# Designing an antibody against a bacterial cupin domain protein

The target, a bacterial cupin domain protein: MKVIDHAKQPLDTWRDGVMTRMRVSATVGARQLCIFEQYCDPGLGAPVHLHAVEEVLEIIAGTAEITVHDATVTVGADQSVLIPAGARHSFRNVGRDILHVRATLAAPIFEASYADRNEIARRYVPDEA

The starting antibody Fv, numbered sequentially along each chain: VH: EVQLVQSGAEVKKPGASVKVSCKASGYNFLLYLTYWVRQAPGQGLEWIGEIIPLNGKKNFNEKFKSRATLTVDTSTSTAYLELSSLRSEDTAVYYCARLYPGAYWGQGTLVTVSS VL: DIQMTQSPSSLSASVGDRVTITCKASQNNKKFFAWFQQKPGKAPKGLIRSATTLESGVPSRFSGSGSGTDFTLTISSLQPEDFATYYCQQATLGSVTFGQGTKVEIK

Predicted complex (target, then binder):
């Protein structure tokens, strides 16, 4: 059993106006999943990408526009989107306040395939050093 | 209950600066814009600017951009407006607000600028 | 920047009257369009958000609508406590504009 103190975990800037806290991952001993949260400025979010694994994107506060394949929906607090493995998706903050989301991936690290090769595709990998 | 409590009335001379505080409670201060709005006697509402407490990002009405400074103290959940180079036309009630979701306003701070 | 023209600047009406206040905005953006009520000596109070959604605790006699760039606040049956000044407000990313205000006086 491992207790993780989230108050001591840093907020990392992934891109301008998008800050991320990795709550549970391989960096704290997880083997099968990771859970991270993001705080997105108005108009910002994640560009189109996919994961090899299933994702749940939960809206904690604010309003997001989420596109999965060709379908677009608007979701708010207390809603989740189940994103199939391999499905291209994106989201953006369509509110005036911070969008707070929590994501669960069925993998112990963050790993994504982006159309833009300038994006960092693997994060929180403890053994890659 | 969401509350925004502002500092007390100020009397200033032209050319001085004023700093108005706005202490927030009852919500997660980091996640919601804090707005600053003023109202001169007998006049309408005028937006001064806004700040995101989580990261300090700001937007201003161009009219005030050169004279207004917006800051936050996240440890006390307090926002600040500082307005410099005061003129008599800056005499107004200054409000802080959280406008989305659900509009909540501070009680207002009267700033009087007179010789 | 958003350009906002609110009309009328003032009106007088009797208890029970239907009152309509309009705002013409430079953008059709219902999502960030709101109406506020302000009584003398008090801070403004939110009435309508997202052009049509009543704020919590606001009586059902208040309603909001929008068509193109025209936005409307309606009070279906004016009450004595509705004596106030009403402001429209719209935001974009990075800017906020209030209308000039409409003073509603009870005859």
């Amino acid at each position: 059993m491992k207790v993780i103190d989230h108050a001591k975990q840093p907020l990392d800037t992934w891109r301008d106006g998008v800050m991320t806290r990795m709550r549970v991952s391989a960096t704290v001993g997880a083997r099968q999943l990771c859970i991270f949260e993001q705080y997105c400025d108005p108009g910002l979010g994640a560009p189109v990408h996919l994961h090899a694994v299933e994702e749940v994107l939960e809206i904690i506060a604010g309003t997001a526009e989420i596109t999965v394949h060709d379908a677009t929906v608007t979701v708010g607090a207390d809603q989740s989107v189940l994103i199939p493995a391999g499905a291209r998706h994106s989201f953006r903050n369509v509110g005036r306040d911070i969008l707070h989301v929590r994501a669960t991936l069925a993998a112990p690290i963050f790993e994504a395939s982006y159309a833009d090769r300038n994006e960092i595709a693997r994060r929180y990998v403890p053994d890659e050093a | 209950e969401v509350q925004l409590v502002q500092s007390g009335a100020e009397v200033k001379k032209p050319g001085a600066s004023v700093k108005v505080s706005c202490k927030a409670s009852g919500y997660n201060f980091l996640l919601y814009l804090t707005y600053w709005v003023r109202q001169a006697p007998g006049q309408g509402l005028e937006w001064i600017g806004e700040i995101i407490p989580l990261n300090g990002k700001k937007n201003f009405n161009e009219k005030f951009k050169s004279r207004a400074t917006l800051t936050v103290d996240t440890s006390t959940s307090t926002a600040y407006l500082e307005l410099s180079s005061l003129r008599s036309e800056d005499t107004a009630v200054y409000y802080c607000a959280r406008l989305y979701p659900g509009a909540y306003w501070g009680q207002g701070t009267l700033v009087t600028v007179s010789s | 920047d958003i350009q906002m023209t609110q009309s009328p600047s003032s009106l007088s009406a009797s208890v029970g009257d239907r009152v309509t206040i309009t705002c013409k905005a430079s953008q059709n953006n219902k999502k960030f369009f709101a109406w506020f009520q302000q009584k003398p000596g008090k801070a403004p109070k939110g009435l309508i958000r997202s052009a049509t959604t009543l704020e919590s605790g606001v009586p059902s006699r208040f309603s909001g609508s929008g068509s193109g760039t025209d936005f409307t606040l309606t009070i279906s049956s004016l009450q004595p406590e509705d004596f106030a000044t009403y402001y429209c407000q719209q935001a974009t990313l990075g800017s906020v504009t209030f209308g000039q205000g409409t003073k509603v006086e009870i005859k």

All structures and binding effects here are computed rather than measured, and may be mistaken.

## Trial 1

What follows from heavy-chain p.Tyr32Lys + p.Ile52His, in CDR-H1 and CDR-H2?

Result: The pair is predicted to destabilize the complex greatly, so the parent sequence stays. Tyr32 originally rests against target Asp97, and Ile52 against target Ile98. The variant cannot be placed reliably. Losing snug packing on this loop may explain it, but either mutation could be responsible.

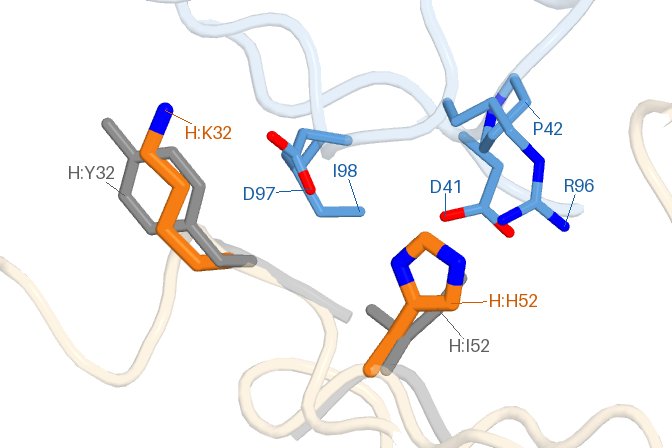
Heavy-chain p.Ile52His + p.Tyr32Lys near target Asp97 and Ile98, with old side chains gray, new ones orange and target residues blue. Only one of the repeated predictions is pictured each time, with dashes for its possible hydrogen bonds; the description keeps to bonds found in a majority of the models.

## Trial 2

How does heavy-chain p.Glu50Ile + p.Tyr100Arg, in CDR-H2 and CDR-H3, compare?

Result: Predicted binding is far weaker, and neither mutation is kept. In the parent sequence, Glu50 forms a salt bridge with target Arg96, while Tyr100 lies against that arginine. No dependable pose emerges. Removing a negative charge and adding a positive one beside Arg96 plausibly repels it.

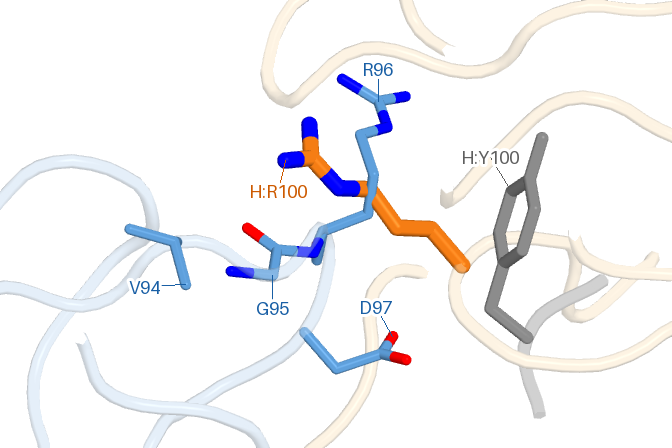
Heavy-chain p.Tyr100Arg, overlaid on the earlier pose, near target Gly95, Arg96 and Asp97.

## Trial 3

What about heavy-chain p.Tyr35Gln in CDR-H1 + light-chain p.Leu93Met in CDR-L3?

Result: Predicted binding is essentially unchanged, and the parent sequence stands. Tyr35 hydrogen-bonds to target Arg96, which the shorter glutamine only grazes. Flexible Met93 keeps leucine's contact with target Pro42 and also reaches Val94. The loss and gain may cancel, or both may matter little.

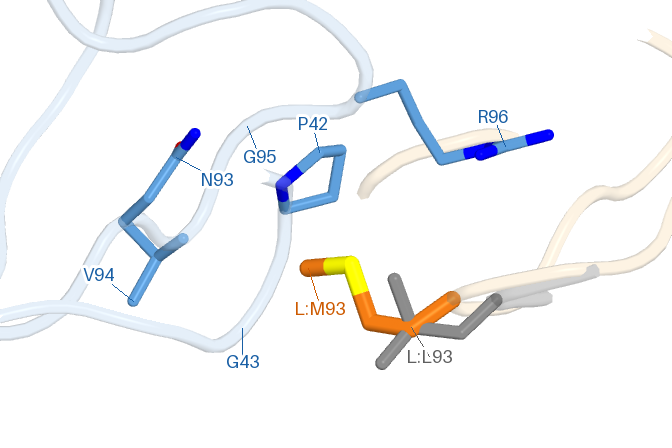
Light-chain p.Leu93Met near target Pro42 and Val94.

## Trial 4

Where does heavy-chain p.Leu31Tyr in CDR-H1 + light-chain p.Phe32Glu in CDR-L1 lead?

Result: By the model, this variant is much less likely to bind, and it is dropped. Leu31 sits against target Tyr39 and Ile98, sharing a backbone hydrogen bond with the latter. Phe32 covers target Gly95 and Arg96. The variant's position is uncertain, but extra bulk at 31 or a charge replacing the ring at 32 could disrupt the fit.

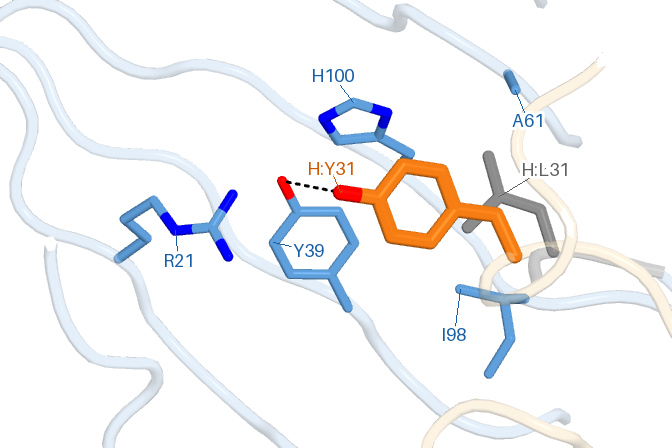
Heavy-chain p.Leu31Tyr near target Tyr39 and Ile98.

## Trial 5

What does heavy-chain p.Leu54Met + p.Pro101Glu, in CDR-H2 and CDR-H3, do?

Result: These mutations are predicted to stabilize the complex greatly, and the variant becomes the parent sequence. Met54 retains leucine's contacts with target Met19 and Tyr39 but loses Ile98. Glu101 skims target Thr63 and Asp97, where proline only brushed Asp97. Heavy-chain Ile52 gains contact with target Asp41, while two hydrogen bonds disappear elsewhere. These contacts do not explain so large a gain.

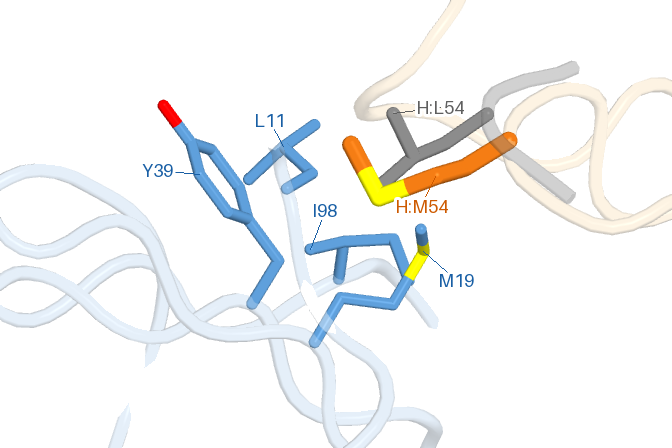
Heavy-chain p.Leu54Met near target Met19, Tyr39 and Ile98.

## Trial 6

How does the antibody fare with heavy-chain p.Tyr32His + p.Leu33Lys in CDR-H1 + light-chain p.Leu93Tyr?

Result: Predicted binding is stronger, and all three join the parent sequence. His32 keeps tyrosine's packing on target Asp97 and adds a hydrogen bond. Lys33 preserves the backbone bond to Asp97 and lies along target Arg96. Where leucine met only target Pro42, Tyr93 also covers Gly43, Val94 and Gly95 and hydrogen-bonds to Arg92.

Heavy-chain Leu99 gains a backbone bond to Arg96, although heavy-chain Glu50 loses its salt bridge. Broader coverage and new hydrogen bonds probably help, but no single mutation can take the credit.

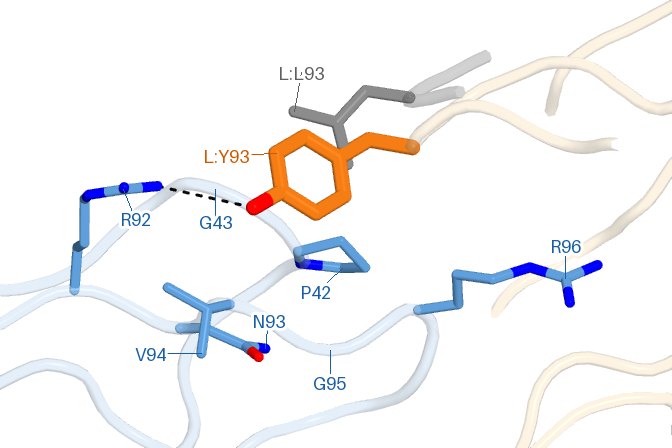
Light-chain p.Leu93Tyr near target Pro42, Gly43, Arg92, Val94 and Gly95.

## Trial 7

What happens with heavy-chain p.Ile52Ala + light-chain p.Ala91Gly in CDR-L3?

Result: A large destabilization is predicted, so both are discarded. Ile52 packs against target Ile98, and Ala91 against target Arg96. The variant finds no convincing placement. Trimming these side chains may leave gaps, and glycine may loosen its loop. Both replacements of Ile52 accompany large predicted losses, though neither comes alone.

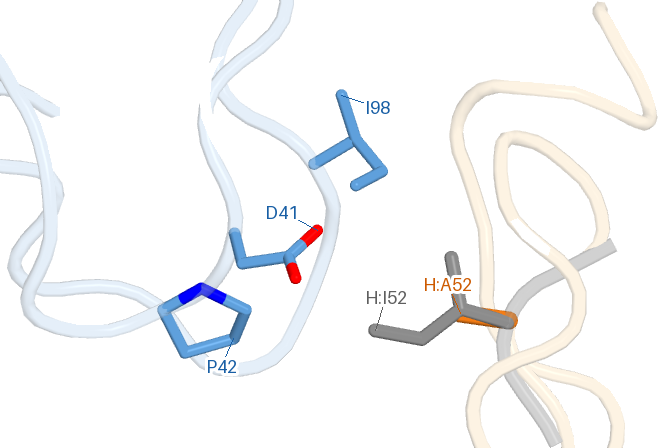
Heavy-chain p.Ile52Ala near target Asp41, Pro42 and Ile98.

## Trial 8

And heavy-chain p.Tyr100Gly + light-chain p.Gly94Thr, one in each CDR3?

Result: The model makes this variant more likely to bind, and it takes over as the parent sequence. Tyr100 lies across target Gly95, Arg96 and Asp97; glycine scarcely reaches the last two. Light-chain position 94 has no lasting target contact before or after.

Elsewhere, heavy-chain Lys33 reaches target Pro42 and light-chain Gln89 hydrogen-bonds to Arg96, while light-chain Lys31 and Ala91 lose contacts. Removing the ring may let Arg96 settle differently, though threonine could also contribute by shaping its loop.

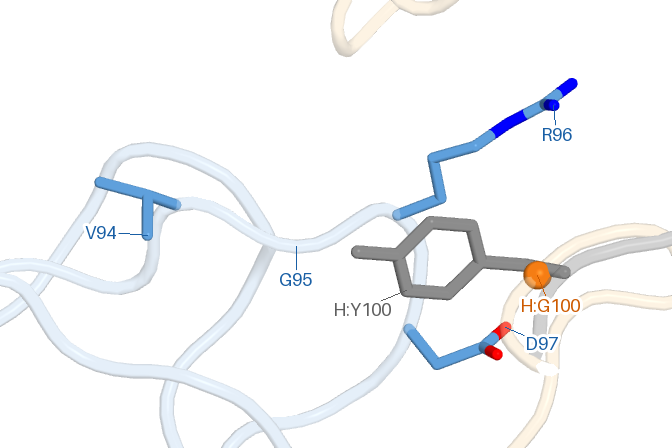
Heavy-chain p.Tyr100Gly near target Gly95, Arg96 and Asp97.

## Trial 9

What is the effect of heavy-chain p.Lys33Asn + p.Leu99Gln, in CDR-H1 and CDR-H3?

Result: Predicted binding weakens, and the parent sequence is retained. Asn33 keeps the backbone bond to target Asp97 and bonds to Arg96's backbone, but gives up lysine's packing on Pro42 and Arg96. Gln99 touches Arg96 without leucine's backbone bond. Heavy-chain Tyr35 and light-chain Gln89 also lose their bonds to Arg96. New contacts, including a restored heavy-chain Glu50 salt bridge, apparently do not compensate.

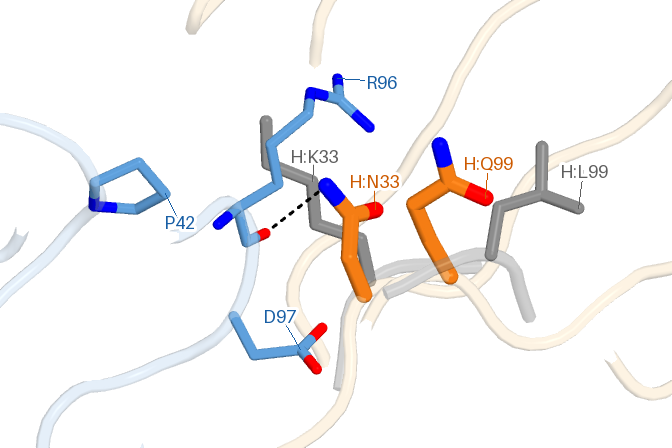
Heavy-chain p.Lys33Asn + p.Leu99Gln near target Pro42, Arg96 and Asp97.

## Trial 10

What comes of heavy-chain p.Asn55Thr in CDR-H2 + p.Leu99Ser?

Result: The variant is less likely to bind, by the model, and is set aside. Asn55 hydrogen-bonds to target Asp41, whereas threonine only brushes Asp41 and Met19. Ser99 bonds to target Asp97 instead of Arg96, and heavy-chain Tyr35 again releases Arg96. Leucine may hold its backbone in position for that arginine, although the lost Asp41 bond could matter too.

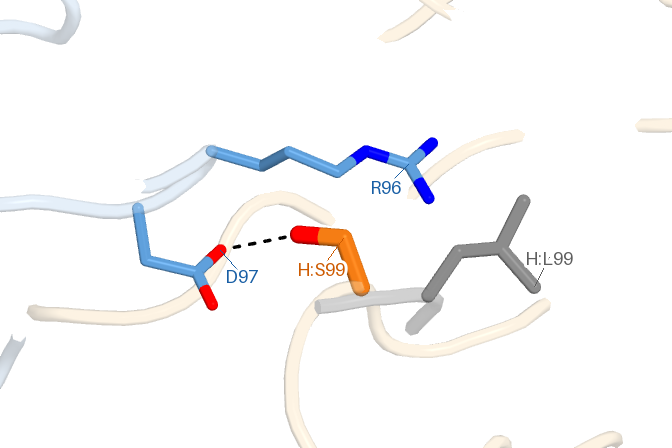
Heavy-chain p.Leu99Ser near target Arg96 and Asp97.

## Trial 11

How does heavy-chain p.Met54Gln + light-chain p.Phe32Glu turn out?

Result: The complex is predicted to be far less stable, so neither is adopted. Gln54 still meets target Tyr39, though it is more polar than methionine. Glu32 touches only target Arg96, losing phenylalanine's cover of Val94 and Gly95, and forms no salt bridge. With trial 4, this suggests that the site favors a flat nonpolar face over a complementary charge, though the mutation is never isolated.

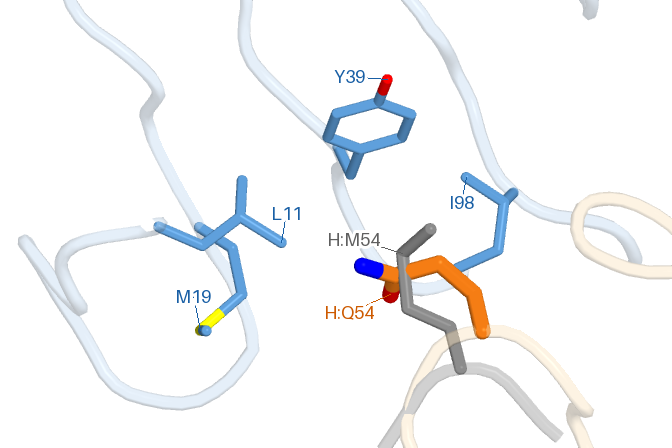
Heavy-chain p.Met54Gln near target Met19 and Tyr39.

## Trial 12

What changes with heavy-chain p.Lys33Asp + p.Leu99Pro?

Result: Predicted binding falls sharply, and the parent sequence remains. Asp33 keeps the backbone bond to target Asp97 and trades lysine's packing for a salt bridge with Arg96; heavy-chain Glu50 forms another. However, Pro99 loses steady target contact, and light-chain Gln89 loses its Arg96 bond. Proline lacks a backbone NH and restricts the loop, which may cost more than the salt bridges return.

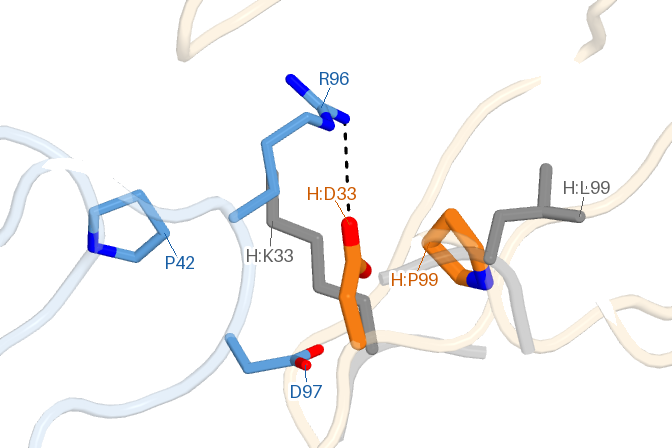
Heavy-chain p.Lys33Asp + p.Leu99Pro near target Pro42, Arg96 and Asp97.

## Trial 13

What should we expect from heavy-chain p.Leu30Asn in CDR-H1 + light-chain p.Ala91Lys?

Result: By the model, binding becomes far less likely, and both are left behind. Leu30 only grazes target Ile98, as Ala91 does target Arg96. The variant has no trustworthy pose. Lysine could crowd and repel Arg96; since glycine also accompanies a large predicted loss, alanine may be about the size this space accepts. An effect of Asn30 cannot be excluded.

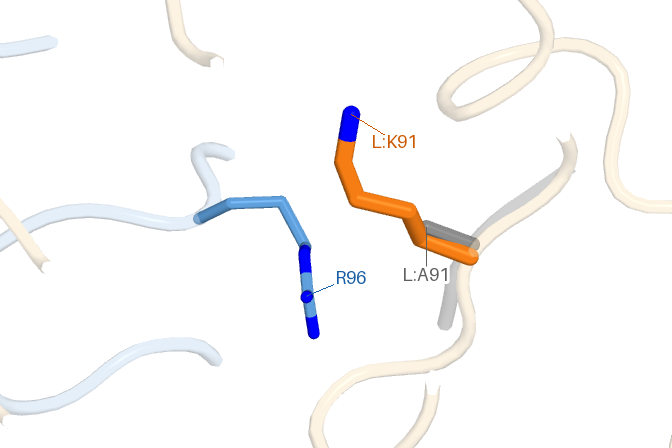
Light-chain p.Ala91Lys near target Arg96.

## Trial 14

Where does heavy-chain p.Leu31Phe + p.Glu101Asp leave us?

Result: The pair is predicted to destabilize the complex and is not carried forward. Phe31 preserves leucine's contacts with target Tyr39 and Ile98 and adds His100. In the parent sequence, Glu101 now hydrogen-bonds to target Thr63; aspartate, one carbon shorter, merely skims Asp97. Lost reach is a plausible cause, but both aromatic replacements at 31 also accompany weaker predicted binding.

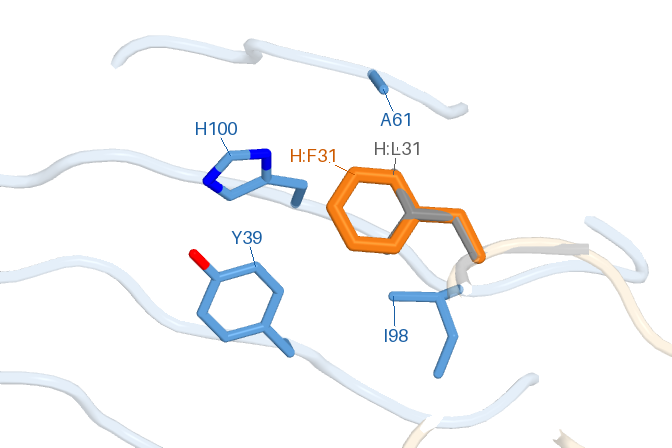
Heavy-chain p.Leu31Phe near target Tyr39, Ile98 and His100.

## Trial 15

What does the model make of heavy-chain p.Leu99Gln + light-chain p.Tyr93Phe?

Result: Predicted binding is weaker, leaving the parent sequence in place. Phe93 still covers target Pro42, Gly43 and Val94 and adds Gly95, but without the hydroxyl it loses hydrogen bonds to Arg92 and the Asn93 backbone. Gln99 loses leucine's backbone bond to target Arg96, and light-chain Gln89 releases that arginine too. Either mutation could account for the decline.

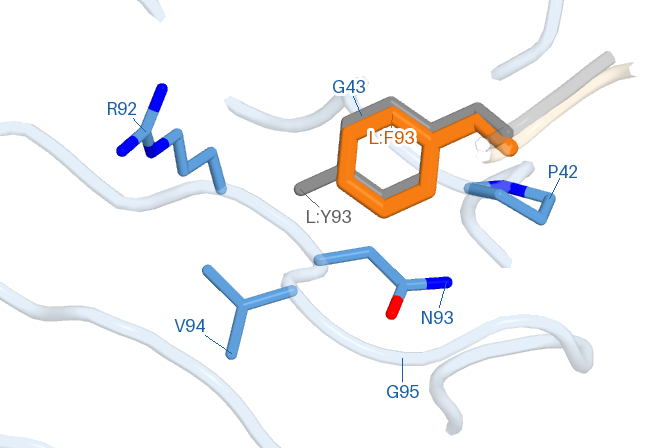
Light-chain p.Tyr93Phe near target Pro42, Arg92, Asn93 and Val94.

## What this target wants

The best design comes from trial 8 and is predicted, with a confidently modelled interface, to bind far more strongly than the start. It carries heavy-chain p.Tyr32His + p.Leu33Lys + p.Leu54Met + p.Tyr100Gly + p.Pro101Glu and light-chain p.Leu93Tyr + p.Gly94Thr.

Its sequence: VH: EVQLVQSGAEVKKPGASVKVSCKASGYNFLLHKTYWVRQAPGQGLEWIGEIIPMNGKKNFNEKFKSRATLTVDTSTSTAYLELSSLRSEDTAVYYCARLGEGAYWGQGTLVTVSS VL: DIQMTQSPSSLSASVGDRVTITCKASQNNKKFFAWFQQKPGKAPKGLIRSATTLESGVPSRFSGSGSGTDFTLTISSLQPEDFATYYCQQATYTSVTFGQGTKVEIK

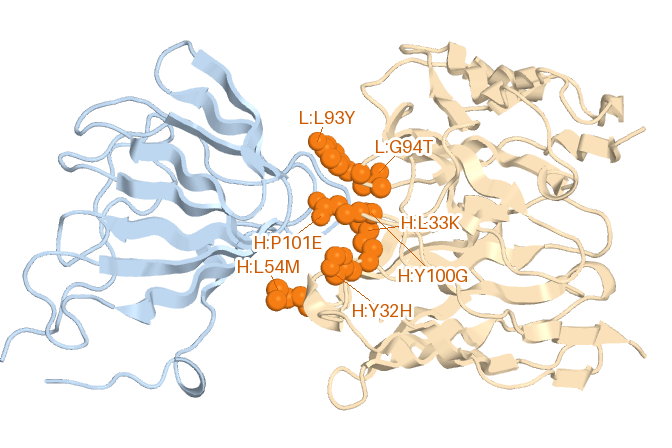
The final complex, with the target pale blue, the antibody pale orange and side chains that differ from the start as orange spheres.

The predictions favor enclosing the target's Val94–Ile98 loop. Arg96 takes hydrogen bonds from heavy-chain Tyr35, the heavy-chain Leu99 backbone and light-chain Gln89, with small residues nearby at heavy-chain 100 and light-chain 91. Target Asp97 bonds to heavy-chain His32 and the backbone of Lys33, whose long side chain reaches target Pro42.

Around this loop, they favor nonpolar heavy-chain Leu31, Ile52 and Met54 against target Tyr39 and Ile98, and aromatic light-chain Phe32 and Tyr93, the latter with its hydroxyl. Polar heavy-chain Asn55 and Lys57 meet target Asp41, and Glu101 reaches target Thr63.

Since the mutations come in groups, the cautions are inferences. The predictions disfavor replacing heavy-chain Leu99 or Ile52, enlarging heavy-chain 31, charging light-chain 32 or 91, and trading packing and hydrogen bonds around target Arg96 for salt bridges.